# Side-chain preferences of a minibinder against an aminomethyltransferase folate-binding domain-containing protein

The target was an aminomethyltransferase folate-binding domain-containing protein.

Target sequence: MSERRLLRVTGPEREDFLQGLITNDVSRAPIYAALLSPQGKYLADFFVVPDGDGYLIDVAADQAEDLKRRLSMYKLRAKVEIADDPRPVTRGTGPAPDGAIPDPRDPALGWRGYGVGESDETDWDALRVAHLVPQAGAELVPNDSYILEMGFERLNGVDFRKGCYVGQEVTARMKHKTQLKKGLRRVTLSGAVPPGTPILSGDGREAGVVHTQSDGRGIAYLRFDRVGEGMTADGAAVAVE

Starting minibinder sequence: MKTLYERAEAGEISSRRTLRKAIRELEREYGDDPDFRELMEAYRAQERREKNLKRLVAFALFIMASYEQILEARRRQ

The predicted pose of the binder on its target:
Amino acid sequence: MSERRLLRVTGPEREDFLQGLITNDVSRAPIYAALLSPQGKYLADFFVVPDGDGYLIDVAADQAEDLKRRLSMYKLRAKVEIADDPRPVTRGTGPAPDGAIPDPRDPALGWRGYGVGESDETDWDALRVAHLVPQAGAELVPNDSYILEMGFERLNGVDFRKGCYVGQEVTARMKHKTQLKKGLRRVTLSGAVPPGTPILSGDGREAGVVHTQSDGRGIAYLRFDRVGEGMTADGAAVAVE
Amino acid sequence: MKTLYERAEAGEISSRRTLRKAIRELEREYGDDPDFRELMEAYRAQERREKNLKRLVAFALFIMASYEQILEARRRQ
Repeated sequence: MSERRLLRVTGPEREDFLQGLITNDVSRAPIYAALLSPQGKYLADFFVVPDGDGYLIDVAADQAEDLKRRLSMYKLRAKVEIADDPRPVTRGTGPAPDGAIPDPRDPALGWRGYGVGESDETDWDALRVAHLVPQAGAELVPNDSYILEMGFERLNGVDFRKGCYVGQEVTARMKHKTQLKKGLRRVTLSGAVPPGTPILSGDGREAGVVHTQSDGRGIAYLRFDRVGEGMTADGAAVAVE
Repeated sequence: MKTLYERAEAGEISSRRTLRKAIRELEREYGDDPDFRELMEAYRAQERREKNLKRLVAFALFIMASYEQILEARRRQ
């Protein structure tokens, strides 16, 4: 978790400001949410957590500078302030320290702490594979991924009844027009392969990509109509669980 | 020559009429680019729904930032 950073959003317009940008209802914080491009593609994901007279945003360190820049442009002359917060982010699956929150995505993901407690020895890759949880820098690809294909409805990362936010139109259409044709599945693998390895169907067509792996299982992004017997990734046998 | 961001930061985009004029200028400059046209479709959809001028101006800036990233990615190739 040393790869997380905190931003802090304060000021009297802070809730209204965040509600216009993010995919989930700020009034229900602590929440999991994303920022989308105007075209509805994933840009960043994060937790929004109440913190005194403000909100903390817990985001991947590699996305923090871009997220801060985008938030700052959207705030423009709104009565909000956006600052870095130096508190460490901790997490674990054992007993939660005082002040920690349960992970809003799934109870199995334990707790998250902000300046409290110490991270434990949880094997997070194994847990993410077990519960089909995507991550920035692995399954989630900025300007490419769609959050519904990445399981954000199941993970409580999107609210379909809130008011307007950036990228909402595309996301709402995907929810209501057709069943998803692509998405994440847990797969078994006969051997380890580099993350990002293409999955081929039995007839040689590209069926998807394998990402995070643990103990003979992996998270794969699949075209569902190409899933079937004989799938391989770099010669390793692949099967949907 | 002032960018949309510089004009907005200076308080020069103080009405929807002024914003529409600024957007038309951007469309004249970039409107032949299919990627820009796609972003403008998103802008027009938001414009129809968004009553708050400050939010609509912020969204326009977000549109332009997204476009700048597309241009930068093209330059790297």

Binding was never measured, and every structure and outcome described here was a computational prediction.

## The binder's fourth helix and its flanking contacts

The first variant examined was E9A/F62R. Predicted binding was greatly diminished relative to the starting sequence, which remained the working design. Binder E9 had made a backbone hydrogen bond to target R77, while F62 had rested among target L35, S37, P38, R70 and V166. The variant could not be placed reliably, but a positive charge would plausibly suit this largely nonpolar site poorly.

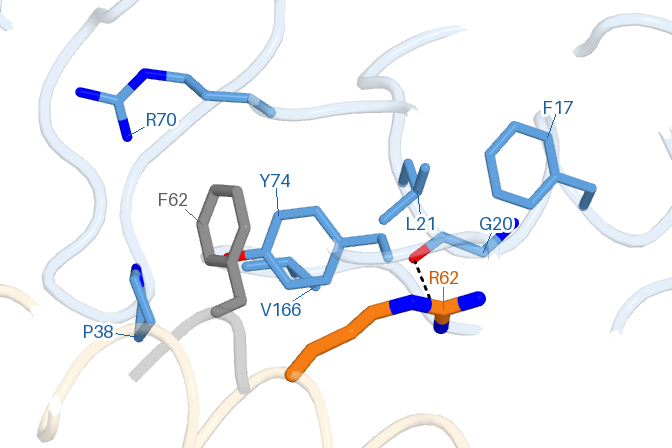
F62R among target L21, P38, R70, Y74 and V166, with the old side chain in gray, the new one in orange and target residues in blue. Each close-up shows one of several predicted models, with close polar atoms joined by dashes; a bond that most other predictions lack is treated as absent in the text.

R55L brought a probable impairment of binding. The binder's arginine had formed both a salt bridge with target D16 and a hydrogen bond to its backbone. A leucine side chain can supply neither, which may explain the decline, although no dependable binding geometry emerged.

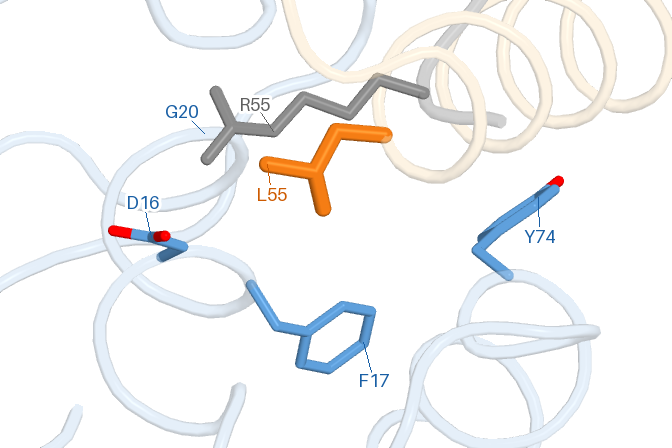
R55L beside target D16, F17, G20 and Y74.

With L39F/F62N, binding was expected to decrease relative to the working design. Binder L39, in helix 3, had lain against target P38 and Q39, adjoining the site occupied by binder F62. The new contacts were uncertain. Exchanging an aromatic ring for a small polar amide could have cost nonpolar contact, and the bulkier residue at position 39 could have crowded the target loop.

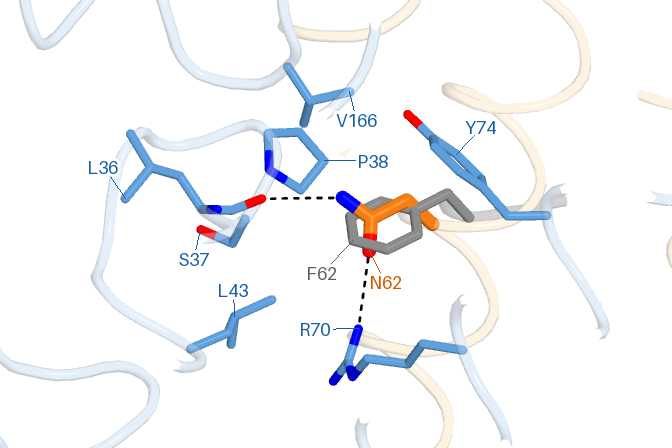
F62N with target L36, S37, P38, L43, R70, Y74 and V166.

Against the working design, R55L/S66K lost on predicted affinity. It again removed the charged partner of target D16, and also put a lysine where binder S66 had only grazed target P38 and R70. No trustworthy arrangement was obtained, and because R55L had been unfavorable alone, the lysine's contribution remained unclear.

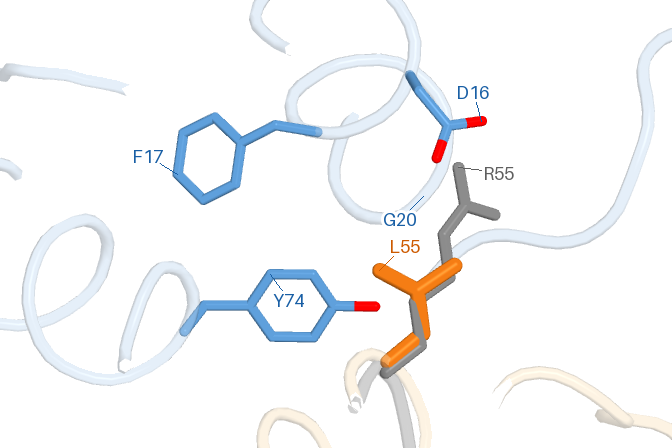
R55L near target D16, F17, G20 and Y74, with the variant laid onto the earlier design's pose.

For E9P/F59Y, computed binding was lower. Binder E9 had engaged target R77 through a backbone hydrogen bond, and F59 had leaned on target P38 and V166. Proline may have distorted helix 1, or the tyrosine hydroxyl may have been ill suited to nonpolar neighbors. The variant's position was too uncertain to distinguish these explanations.

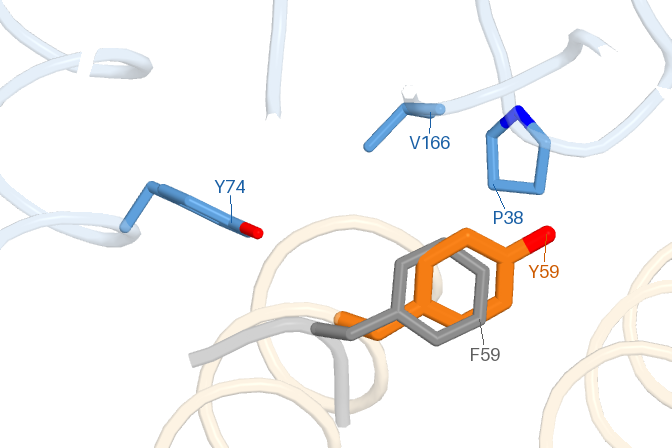
F59Y next to target P38, Y74 and V166.

## The target loop at L76 and the surface around P38

E9K/V57A was examined next. Predicted binding was essentially unaffected, and the mutations were not retained. Binder K9 only brushed target L76 and R77, without the earlier backbone hydrogen bond, and A57 gave up the valine's contact with target L76. Both interactions therefore appeared dispensable, unless the mutations had offset each other.

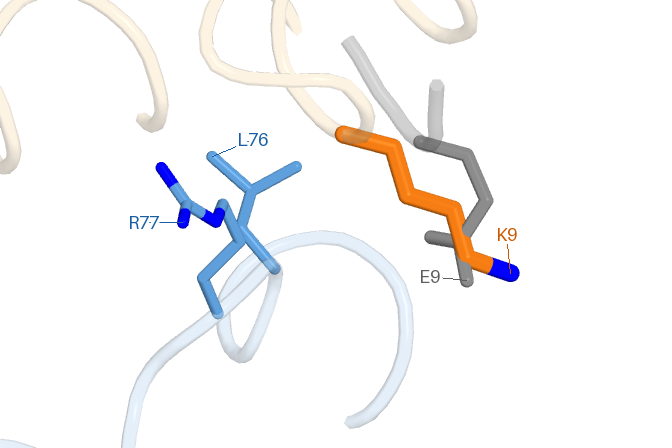
E9K alongside target L76 and R77.

E38T/I63L probably impaired binding. Binder E38 had rested against target Q39, and binder I63 against target P38. Threonine is less favorable in a helix than glutamate, and leucine branches at a different carbon from isoleucine, but without a reliable model of the complex the contacts offered no explanation.

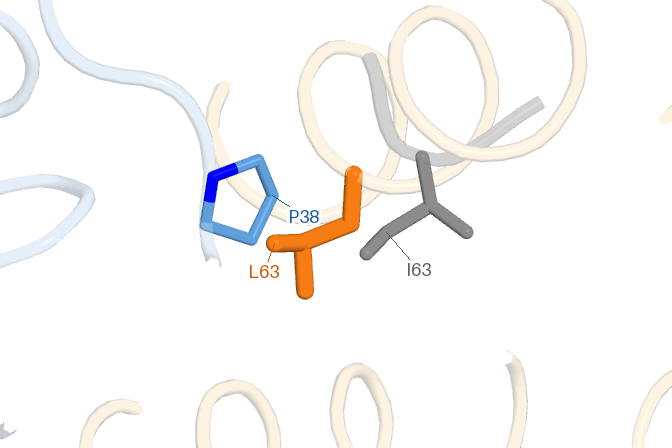
I63L beside target P38.

With L61V, binding was expected to increase greatly, and this variant became the working design. Like the leucine, the valine in helix 4 lay against target L76. Elsewhere, binder A45 gained contact with target E169, and binder F62 exchanged target R70 for Y74. Binder E38 left target Q39, and binder Q69 lost its hydrogen bond to target D66. The shorter side chain may have let the helices settle more favorably while preserving the local nonpolar contact.

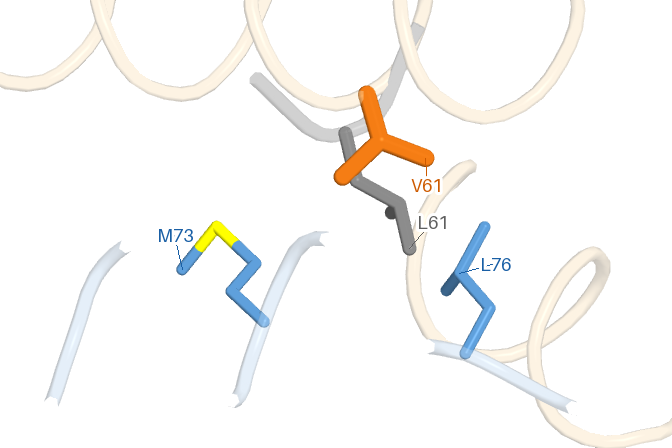
L61V with target M73 and L76.

Against this new working design, G11E/A58V lost on modelled affinity. In a binder loop, E11 turned a marginal contact with target R77 into packing and a salt bridge, while binder V58 met target Y74 more fully than alanine had. However, binder V61 no longer rested on target L76. The added bulk may have lifted helix 4 from that loop, at a cost the new contacts did not repay.

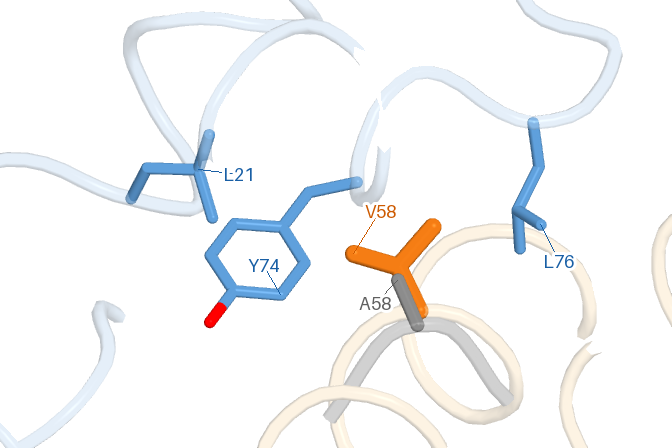
A58V among target L21, Y74 and L76.

For I63F/S66I, predicted binding was much lower. Binder I66 settled against target P38, which serine had scarcely reached, but F63 kept little of the original isoleucine's contact with that proline. Binder A45 lost target E169, binder F62 returned from target Y74 to R70, and binder E38 regained target Q39. The larger side chains thus seemed to undo much of the rearrangement that had accompanied L61V.

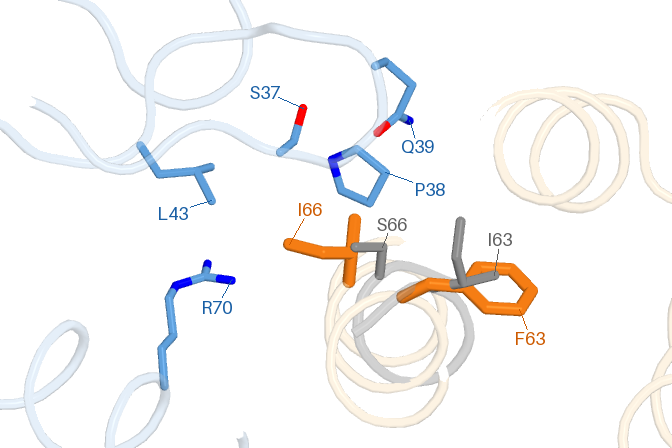
S66I and I63F near target S37, P38, Q39, L43 and R70.

## The binder's third helix and the target loop from C164 to V166

The next variant was Q46W/Q69Y. Computed binding was diminished by it. Binder Q46 had only skimmed target C164 and Y165, whereas tryptophan lay against both and reached V166. Binder Y69 remained at the margin of target R70 and N143, and binder A45 lost its contact with target E169. The broad indole ring may have covered the loop at the expense of the seating of helix 3, though the tyrosine could also have contributed.

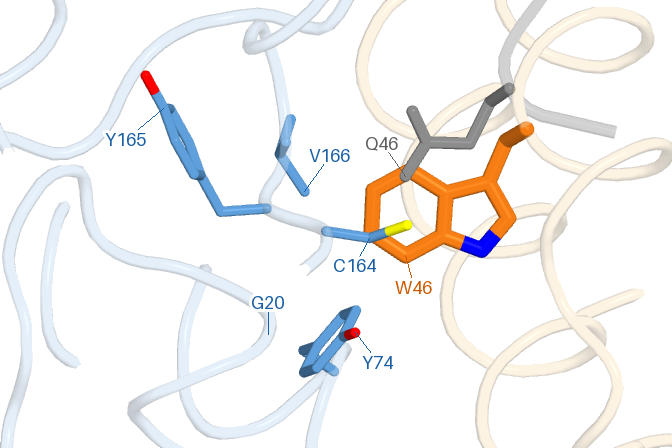
Q46W with target G20, Y74, C164, Y165 and V166.

Q46R/I63V gave a probable improvement in binding, and both mutations joined L61V in the working design. Binder R46 lay along target C164 and Y165 and formed a hydrogen bond to the backbone of target G20. Binder V63 preserved the contact with target P38 using a smaller side chain. Arginine plausibly suited this site because it combines a flexible aliphatic stem with a hydrogen-bonding tip, but neither mutation was tested alone.

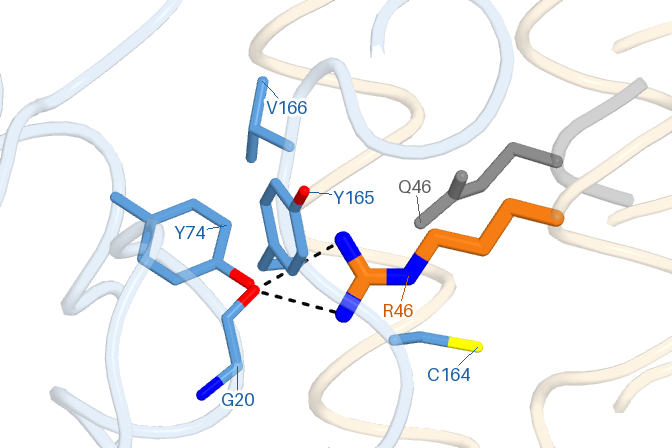
Q46R amid target G20, Y74, C164, Y165 and V166.

With R46Y/R55G, binding was expected to fall far below that of the working design. Binder Y46 lacked the hydrogen bond to target G20 and made only glancing contact with Y74, C164 and Y165. Binder G55 surrendered the salt bridge and hydrogen bond to target D16, along with packing against G20. Contacts from binder E38 to target Q39 and binder Q69 to target R70 appeared, but seemingly could not replace the arginines. Glycine may also have loosened helix 4.

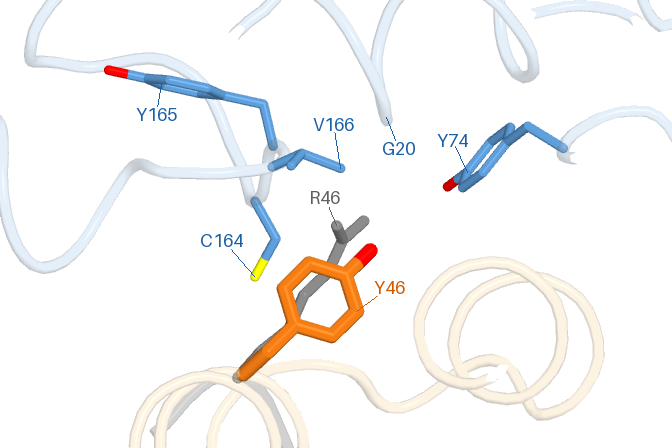
R46Y near target G20, Y74, C164, Y165 and V166.

## The nonpolar site around target L35 and its rim at R70

Against the working design, V61I/F62Y lost heavily on predicted affinity. Binder I61 kept target L76 but not M73, which valine had by then also reached. Binder Y62 made a hydrogen bond to the backbone of target L36 and retained P38, Y74 and V166, but traded L35 and L43 for L36, S37 and R70. The hydroxyl may have drawn the ring away from the leucines, or the extra carbon at position 61 may have disturbed the fit.

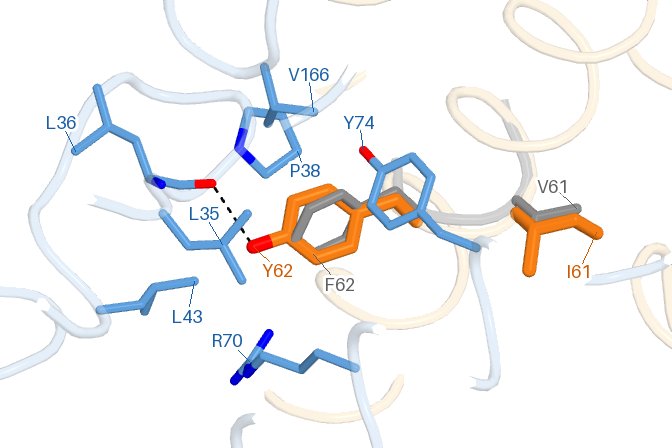
F62Y and V61I with target L35, L36, P38, L43, R70, Y74 and V166.

For N52G/Q69E, modelled binding was higher, and both mutations were carried forward. Binder Q69 had made only faint contact with target R69 and R70, whereas glutamate formed a salt bridge with R70. In the loop before helix 4, binder G52 gave up the asparagine's slight contact with target D16. Charge complementarity offered the simplest explanation, although glycine might also have eased the turn into the helix.

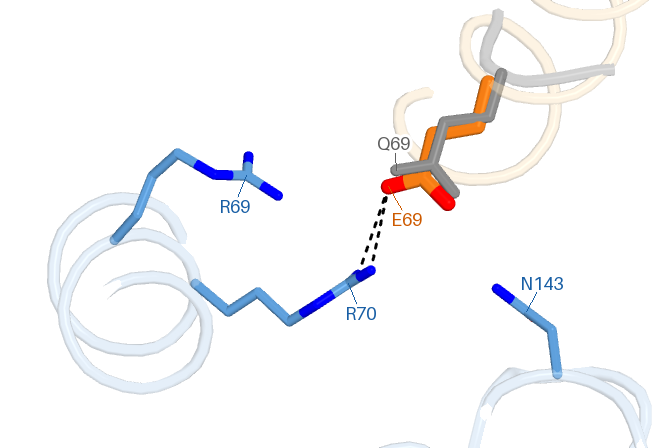
Q69E beside target R69, R70 and N143.

V63T/S66M was then examined. Predicted binding was diminished. Binder T63 kept only a trace of the valine's contact with target P38, while binder M66 extended across target S37, P38 and L43. Binder E38 also regained target Q39, binder R46 added a hydrogen bond to the backbone of target Y165, and binder E69 added a salt bridge with target R69. These gains did not explain the result; a polar group beside the proline, or crowding by methionine, may have outweighed them.

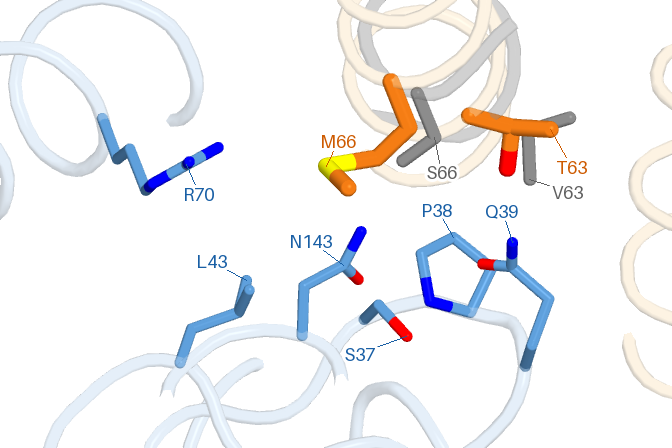
S66M and V63T among target S37, P38, Q39, L43, R70 and N143.

A8E/F62L brought a probable, and large, impairment of binding. Binder E8 still rested on target L76, but the neighboring E9 lost its backbone hydrogen bond to target R77. Binder L62 retained target P38, Y74 and V166 without reaching L35 or L43. Binder R46 exchanged its bond to target G20 and its packing on Y165 for a bond to the Y165 backbone and a salt bridge with E169, and binder E38 again met target Q39. Leucine may have underfilled the nonpolar site, although a charge beside target L76 could also have been costly.

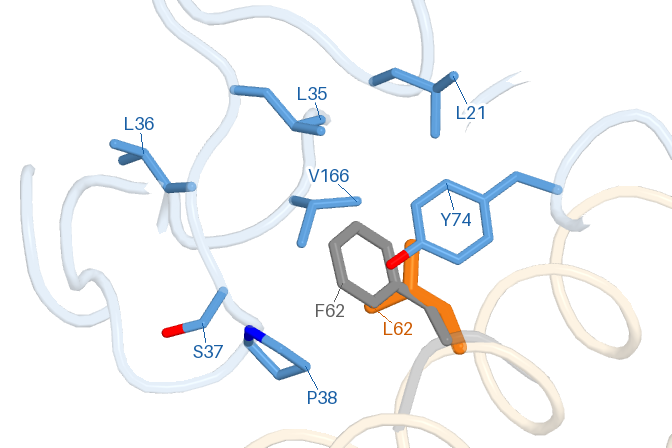
F62L with target L21, L35, L36, S37, P38, Y74 and V166.

## The interface as a whole

The best design carried Q46R/N52G/L61V/I63V/Q69E. Its interface was modelled with confidence, and its predicted binding was far better than that of the starting sequence.

Final minibinder sequence: MKTLYERAEAGEISSRRTLRKAIRELEREYGDDPDFRELMEAYRARERREKGLKRLVAFAVFVMASYEEILEARRRQ

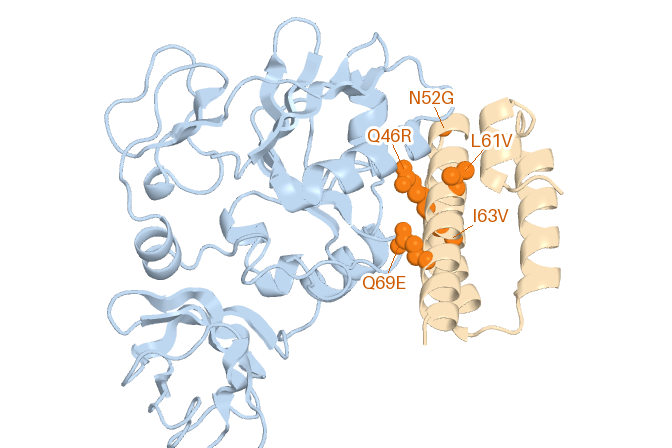
The whole final complex, with the target in pale blue, the binder in pale orange and the side chains that differ from the start as orange spheres.

The predictions favored a nonpolar core on the binder's fourth helix. Phenylalanine at position 62 spanned target L35, P38, L43, Y74 and V166, supported by binder F59. Valine at position 61, against target M73 and L76, gave the only gain traceable to a single mutation. A compact valine at 63 and a small serine at 66 suited target P38, which binder L39 and A42 also touched, while binder Y5 and A8 covered target L76.

Around this core, the predictions favored charged side chains with specific partners: arginine at binder position 55 for target D16, arginine at 46 for the target's G20 backbone, C164 and Y165, and glutamate at 69 for target R70. Binder K54 also paired with target E13, and binder R49 formed a hydrogen bond with target Q168.

The predictions disfavored replacing binder F62 or R55, placing aromatic residues at 46, enlarging 58 or 66, and making 63 bulky or polar, although most of this evidence came from paired mutations. Additional contacts were often insufficient to raise predicted affinity, and the favored binder combined a well-filled aromatic site with compact neighbors and complementary charges at the rim.